# Designing a helical binder for a DUF4145 domain

A surface rich in lysine and arginine poses a double problem. These side chains end in positive charges that favor water, yet their stems are greasy, so a binder must account for both kinds of chemistry. The site considered here, on a DUF4145 domain-containing protein from Gammaproteobacteria, mixes such residues with tyrosines, glutamates and small hydrophobic groups across helices and loops.

Target sequence: MALDPRHLSLEKLVPPAPLPHVSRKSLARVTDPLPVPTTCHCCGNPVRLINNKLIYGTEYGEWPYAYRCTGCAAYVGLHPNTDIPLGTLADAPLRAARKRSKEAFVKATRLLHIKERKRSYQWLANAMNIPKSECHFAWFDLDLCRRAERVCTEVVKQKGPL

The starting binder is an 82-residue minibinder that meets the site with two helices: MKKRERLEILLDYLEEKAFDMQWTLEMVQEVYQEYQENRGDPEKGREYLRVLEENFRYHLRDAEKFIEASVEFIRRIIKESQ

Predicted starting complex, target first:
Amino acid sequence: MALDPRHLSLEKLVPPAPLPHVSRKSLARVTDPLPVPTTCHCCGNPVRLINNKLIYGTEYGEWPYAYRCTGCAAYVGLHPNTDIPLGTLADAPLRAARKRSKEAFVKATRLLHIKERKRSYQWLANAMNIPKSECHFAWFDLDLCRRAERVCTEVVKQKGPL
Amino acid sequence: MKKRERLEILLDYLEEKAFDMQWTLEMVQEVYQEYQENRGDPEKGREYLRVLEENFRYHLRDAEKFIEASVEFIRRIIKESQ
Repeated sequence: MALDPRHLSLEKLVPPAPLPHVSRKSLARVTDPLPVPTTCHCCGNPVRLINNKLIYGTEYGEWPYAYRCTGCAAYVGLHPNTDIPLGTLADAPLRAARKRSKEAFVKATRLLHIKERKRSYQWLANAMNIPKSECHFAWFDLDLCRRAERVCTEVVKQKGPL
Repeated sequence: MKKRERLEILLDYLEEKAFDMQWTLEMVQEVYQEYQENRGDPEKGREYLRVLEENFRYHLRDAEKFIEASVEFIRRIIKESQ
């Protein structure tokens, strides 16, 4: 697991606008941090850090910020009190695919009687043949969402109540 | 962006969080059931405590904050509609 090196820095952290701060304590809680996005992988336009009122019409949550594409509707939130994105930018189809595949995943883990989230994600990473460190639904592209859904649906078909 | 579209985006997010909370509850309940059925087995006791600590530390506290933020957001929407 990797951490953002700024959690150990002695220099004062300068938050990127419009963030009010970046907390070393919060940086230390994020494992395997993704880089700050600058270019939208969906359309190639620049990405900007914004207040999420531009998405929801009013501020939502304790940390109301997001990275948003300037050319399309793709966006992603941030880990609280940090500038670290929660995942990669996603438009509505990708967000729907991530939701659908995660639902299949949870149903599969229930049928497999996996009782711990870490073990659930380890199982999924193995079944998908990817590293555990990359096994985050908020990071998945459409191909990985389909792969996750496929392996999880196969479990449901084999172990479902019918 | 129109008000309806904004609410649909939030609803989709709320549904995702409710699903995560249900998953958390199911895991805790299943492990508690197993612990209850195996009283006296220290490994089952340790497993139950580990599951509780993970869920309280990372998931249930985040769920509480999520609910508070969602309630406040809905209150603002209602006020703006009057």

Every structure and binding outcome below comes from computation, and none has been measured. Each design is made from, and compared with, the baseline, meaning the best design up to that point.

## Around target K115 and Y60

Binder E34, on the first helix, forms a salt bridge with target K115. What happens with E to K at position 34?

Computed binding goes down sharply, and the binder has no reliable placement on the target. The likely cause is that an attractive pair of charges becomes a repulsive one. The baseline keeps E34.

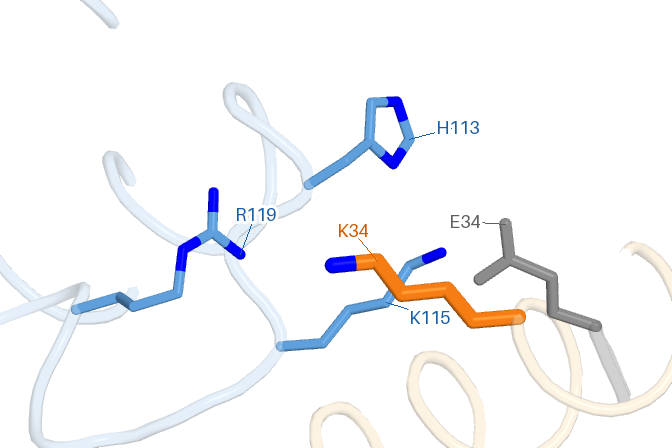
E to K at binder position 34, overlaid on the baseline pose near target H113, K115 and R119, with the old side chain gray, the new one orange and target residues blue. In every panel, a dashed line is a polar contact in that particular model; the discussion ignores those that don't recur across predictions.

Binder L14, also on the first helix, only grazes target Y60. How does L to D at position 14 fare?

It is predicted to be strongly deleterious, with no dependable bound structure. So faint a contact does not explain the loss. Leucine may instead support the binder's own fold, which a charged residue poorly suited to helices could disturb.

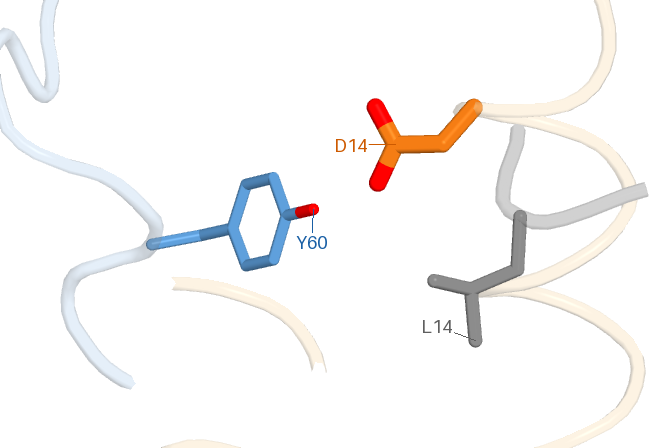
L to D at binder position 14, overlaid on the baseline pose beside target Y60.

On the second helix, binder V51 makes no consistent contact with the target. What does V to I at position 51 do?

This substitution is expected to enhance affinity, and it enters the baseline. I51 rests against target E116. The extra carbon probably bridges a small gap that valine leaves open, showing how even an acidic target residue can offer a surface for packing.

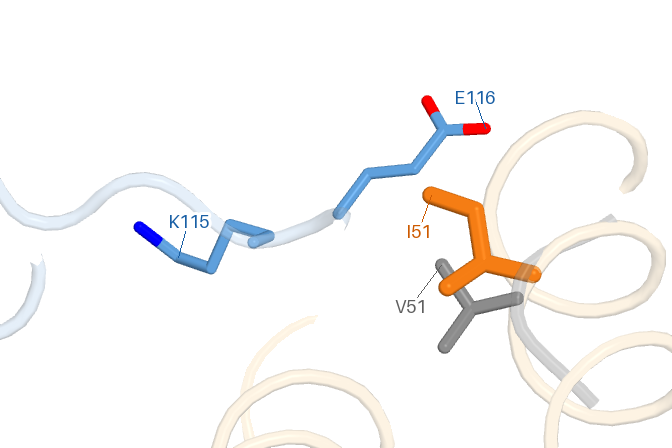
V to I at binder position 51, with target K115 and E116.

## The middle of the first helix

Binder M27 lies along target K115, E116 and R117. What follows from M to Y at position 27?

Predicted affinity falls steeply, and no trustworthy pose emerges. Flexible methionine can follow the contour of this stretch, whereas a broad, rigid ring probably cannot. M27 stays.

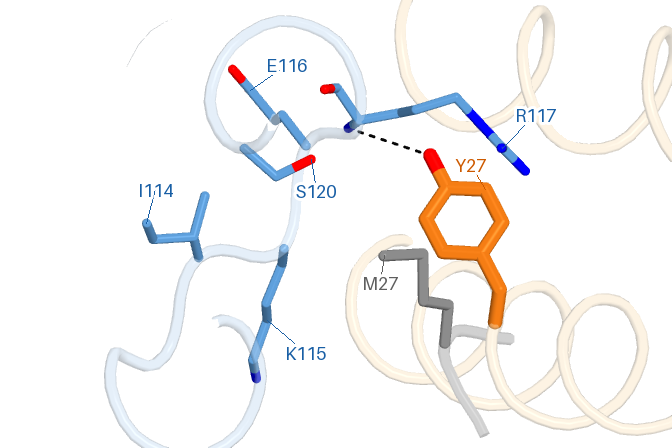
M to Y at binder position 27, near target I114, K115, E116, R117 and S120.

Binder W23 contacts target F105, V106, R117 and Y121. How does the design respond to W to I at position 23?

The substitution is predicted to be highly deleterious, leaving the binding geometry uncertain. Isoleucine is hydrophobic too, but it is likely too small to span these residues, and it lacks an aromatic face to set against arginine.

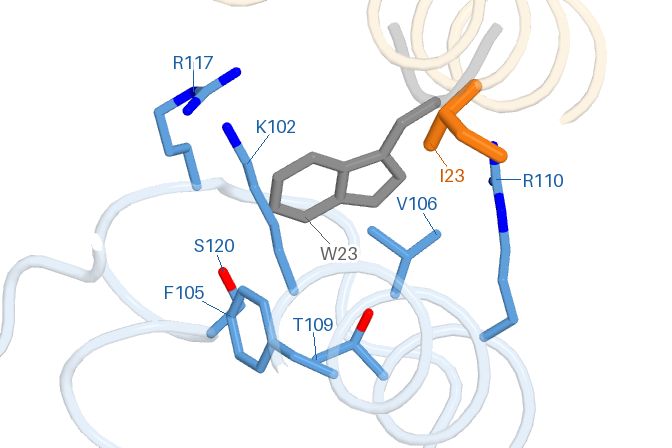
W to I at binder position 23, among target F105, V106, T109, R110 and R117.

Binder E30 both leans on target K115 and forms a salt bridge with it. What is the effect of E to D at position 30?

Computed binding drops a long way, and the complex cannot be modelled with confidence. Since the charge is unchanged, aspartate's shorter reach or its weaker preference for helices may be responsible. The baseline retains glutamate.

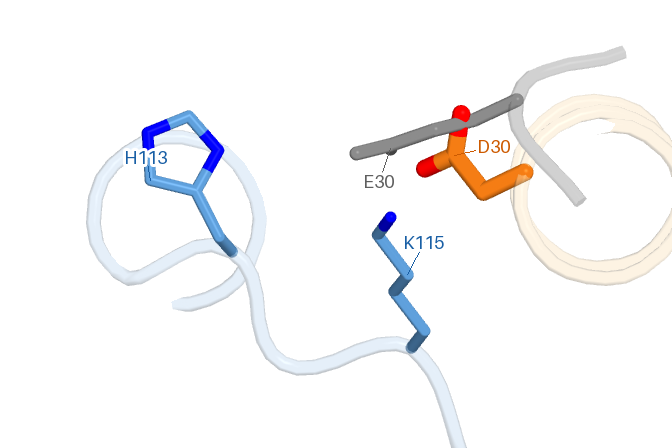
E to D at binder position 30, with target H113 and K115.

## Contacts along the length of the site

Near the start of the first helix, binder R6 lies against target I55, Y56 and G57. Where does R to L at position 6 lead?

It is expected to reduce affinity and is set aside. L6 touches only Y56, while binder L10 loses its contact with target Y56 and binder A69 loses its contact with target Y60. Arginine's length seems to help seat this end of the binder.

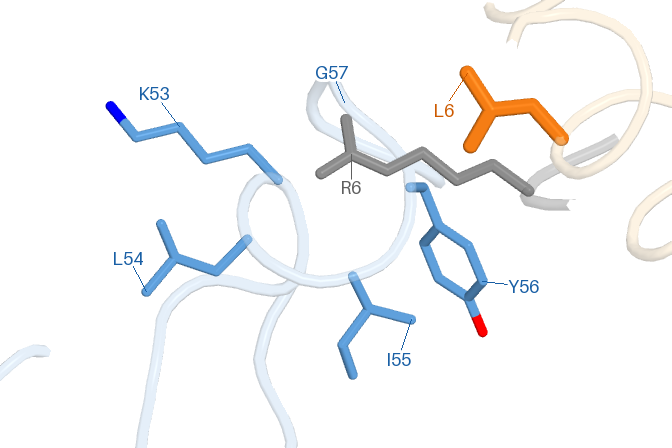
R to L at binder position 6, beside target I55, Y56 and G57.

Binder D20 makes a salt bridge with target K102 and a backbone hydrogen bond involving target R117. What comes of D to Q at position 20?

Computed binding goes down. The binder adopts a different pose, with Q20 against target L86. Removing a negative charge from this basic patch plausibly weakens the original arrangement, so D20 is kept.

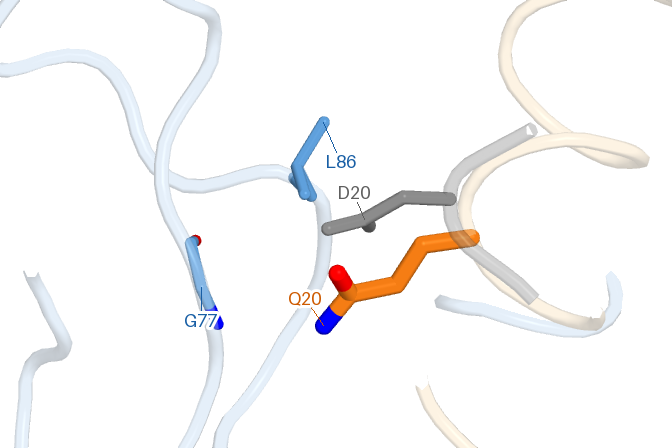
D to Q at binder position 20, with the old binder overlaid on the new pose near target G77 and L86.

In the baseline, binder E34 packs against target K115 as well as pairing with its charge. How does E to I at position 34 turn out?

A large loss of affinity is predicted, with no convincing pose. Isoleucine brings no repulsive charge, yet it fares badly just as lysine does. Together, the two substitutions suggest that the salt bridge itself matters.

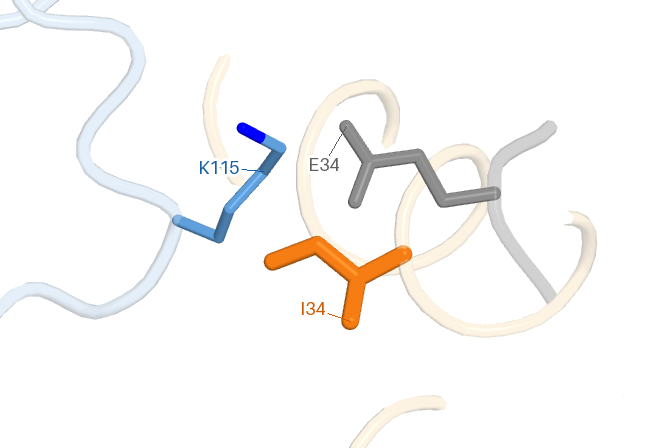
E to I at binder position 34, overlaid on the baseline pose next to target K115.

## The target loop from Y56 to Y60

Binder Y13 rests on target Y60. On the second helix, binder R76 touches target T58 and hydrogen bonds to the backbone of target E59. What results from combining Y to H at position 13 with R to V at position 76?

The pair is predicted to be strongly beneficial, and both substitutions join the baseline. H13 still meets Y60, and V76 still meets T58, though without the hydrogen bond to E59.

Farther away, binder N55 gains hydrogen bonds to the backbone of target K115 and R117, and binder Y58 settles against R117. Binder D20 and T24 lose their hydrogen bonds to R117, and binder I9 leaves target Y56. A shift in how the helices sit may explain the gain, but this design cannot apportion credit between the substitutions.

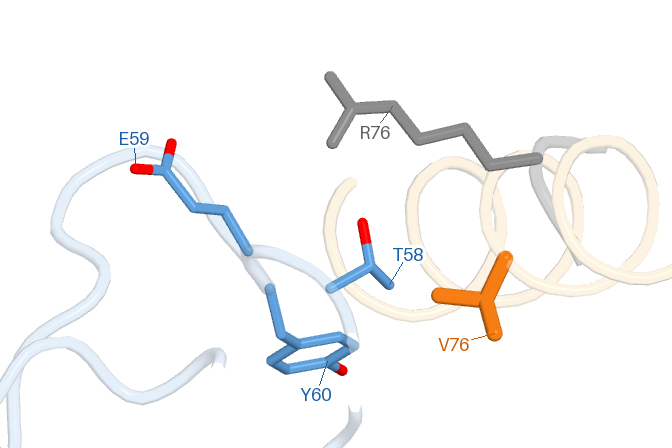
R to V at binder position 76, with target T58, E59 and Y60.

Binder L10 contacts target Y56 and Y60, while binder E54 touches target K118 and sits near the like charge of target E116. What happens with L to I at position 10 together with E to N at position 54?

Computed binding declines steeply, and neither substitution is kept. I10 reaches only Y60, and N54 has no lasting target contact. Binder N55 and Y58 lose their recent interactions, despite new ones from binder I9, D20 and W23. Any relief of charge repulsion appears to be outweighed, though either substitution could be responsible.

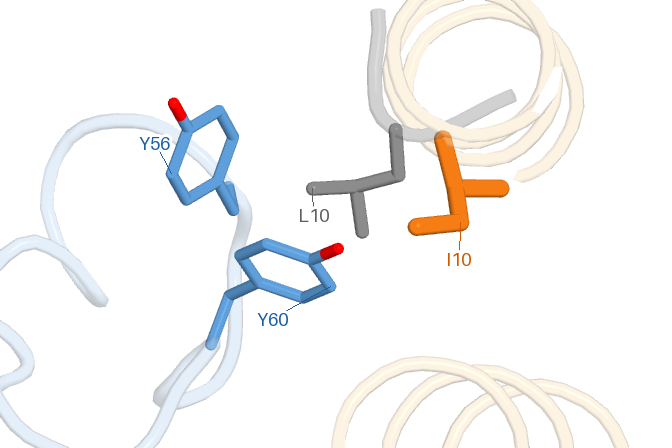
L to I at binder position 10, with target Y56 and Y60.

## The edges and center of the interface

In the current baseline, binder E30 merely brushes target K115. What does E to Q at position 30 bring?

It is predicted to be neutral, so the baseline stands. Q30 brushes K115 in the same way, and binder N55 loses its hydrogen bond to target R117. Glutamine preserves the length that aspartate lacks, hinting that shape matters more than charge here, although the two are tested in different baselines.

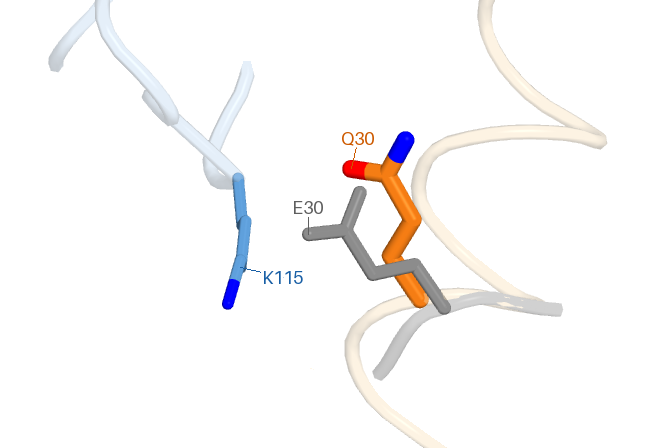
E to Q at binder position 30, beside target K115.

Binder M1, in the loop at the start of the chain, makes only glancing contact with target I55. What about M to L at position 1?

Computed binding is essentially unchanged, and M1 remains. L1 has no persistent target contact, and the bond from binder N55 to target R117 again disappears. The chain's tip probably contributes little.

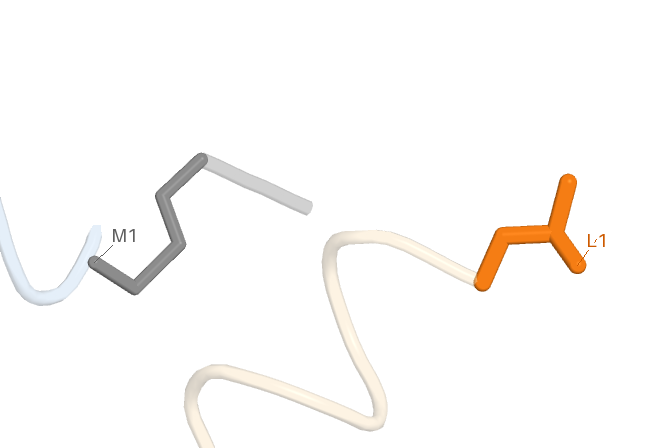
M to L at binder position 1, with the old binder overlaid on the new pose.

Binder F19 sits against target E103 and V106 on a target helix. How does F to M at position 19 perform?

Predicted affinity rises, making this design the baseline. M19 keeps both contacts and adds target K102. Binder E16 gains a salt bridge with K102, and binder W23 now touches and hydrogen bonds to target T109, while binder N55 loses its bond to target R117. The slimmer, more flexible side chain may let the helices fit together more closely.

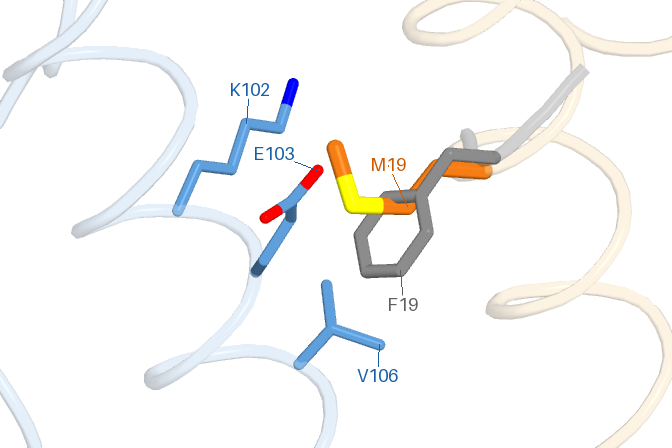
F to M at binder position 19, with target K102, E103 and V106.

## Target R110, H113 and K115

Binder E30 now forms a salt bridge with target R110 and both touches and hydrogen bonds to target H113. Binder Y48 rests on target K115. What is the result of E to W at position 30 combined with Y to F at position 48?

The combination is expected to reduce affinity greatly and is not adopted. W30 lies against H113 and K115 without glutamate's polar bonds, and F48 no longer holds on to the target. Binder T24 and H59 gain contacts with target R117, but the packing of binder L10 on target Y56 and of binder W23 on target T109 is lost, as is the salt bridge from binder E16 to target K102. The large ring may displace the helix, though the two substitutions cannot be separated here.

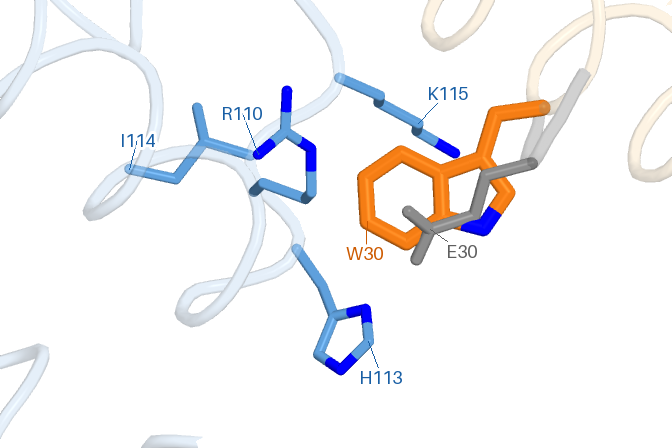
E to W at binder position 30, with target R110, H113, I114 and K115.

Starting from those same contacts of binder E30 with target R110 and H113, what does E to Y at position 30 do alone?

This too is predicted to be strongly deleterious. Y30 touches only target K115. The same contacts from binder L10, E16 and W23 vanish, and new hydrogen bonds to target R117 do not compensate. An aromatic ring at this position therefore seems enough to upset the fit, whatever happens at position 48.

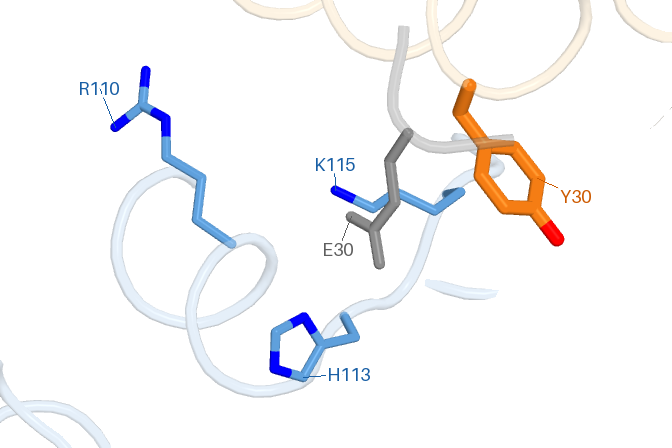
E to Y at binder position 30, with target R110, H113 and K115.

## Packing against target Y60 and E116

Binder H13 lies on target Y60. What happens when H to Y at position 13 restores the starting residue?

The predicted effect is neutral, and H13 stays. Y13 also lies on Y60, while binder D12 gains contact with target K99 and binder R50 is no longer close to the like charge of target R119. Either ring appears to serve. This points to V76 as the likelier source of the earlier paired gain, although the baseline has since changed.

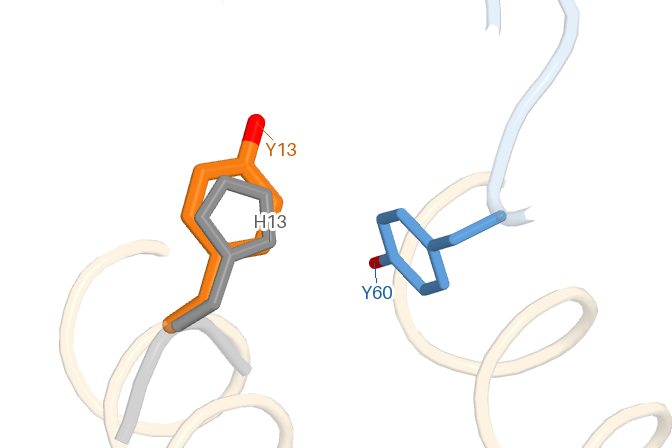
H to Y at binder position 13, with target Y60.

Binder I51 contacts target K115 and E116. How does I to M at position 51 compare?

Computed binding holds about level, so I51 is retained. M51 touches the same two residues, although binder Y48 loses contact with K115. Both side chains apparently provide the reach that valine lacks.

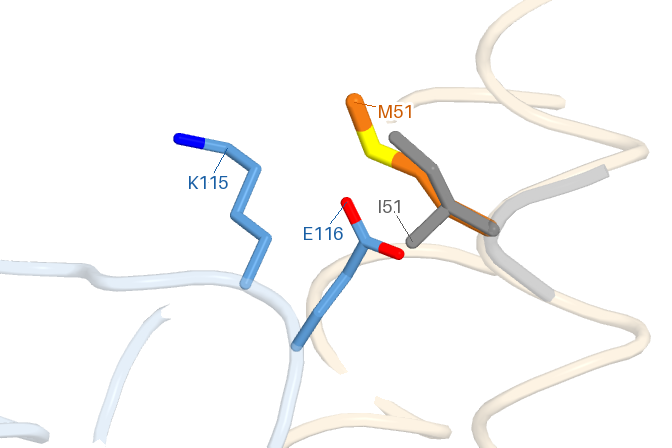
I to M at binder position 51, with target K115 and E116.

## The assembled interface

The best design overall carries Y to H at position 13, F to M at position 19, V to I at position 51 and R to V at position 76. Its computed binding is far better than that of the starting binder, and its interface is modelled with confidence.

Final sequence: MKKRERLEILLDHLEEKAMDMQWTLEMVQEVYQEYQENRGDPEKGREYLRILEENFRYHLRDAEKFIEASVEFIRVIIKESQ

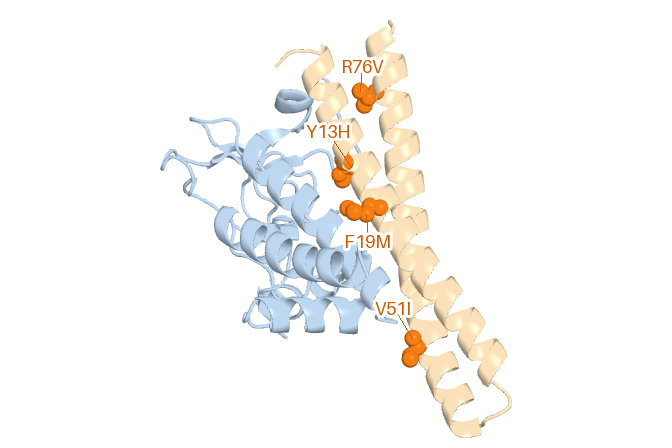
The whole final complex, with the target pale blue, the binder pale orange and the side chains that differ from the start as orange spheres.

At the center of this site, the predictions favor a large aromatic at binder position 23, where tryptophan spans target F105, V106, R117 and Y121, flanked by flexible methionines at 19 and 27. Binder position 51 benefits from a hydrophobic side chain long enough to reach target E116. Against the target's Y56 to Y60 loop, the favored binder residues are a long arginine at 6, histidine or tyrosine at 13 and probably valine at 76.

The predictions also favor acids at binder positions 20 and 34, facing target K102 and K115. Position 30 suits a slim polar residue of glutamate's length, with glutamine tolerated in the baseline where it is tested. They argue against aromatic rings at binder positions 27 and 30, shorter side chains at 23 and 30, aspartate in place of L14, and removal of the negative charge at 20 or 34.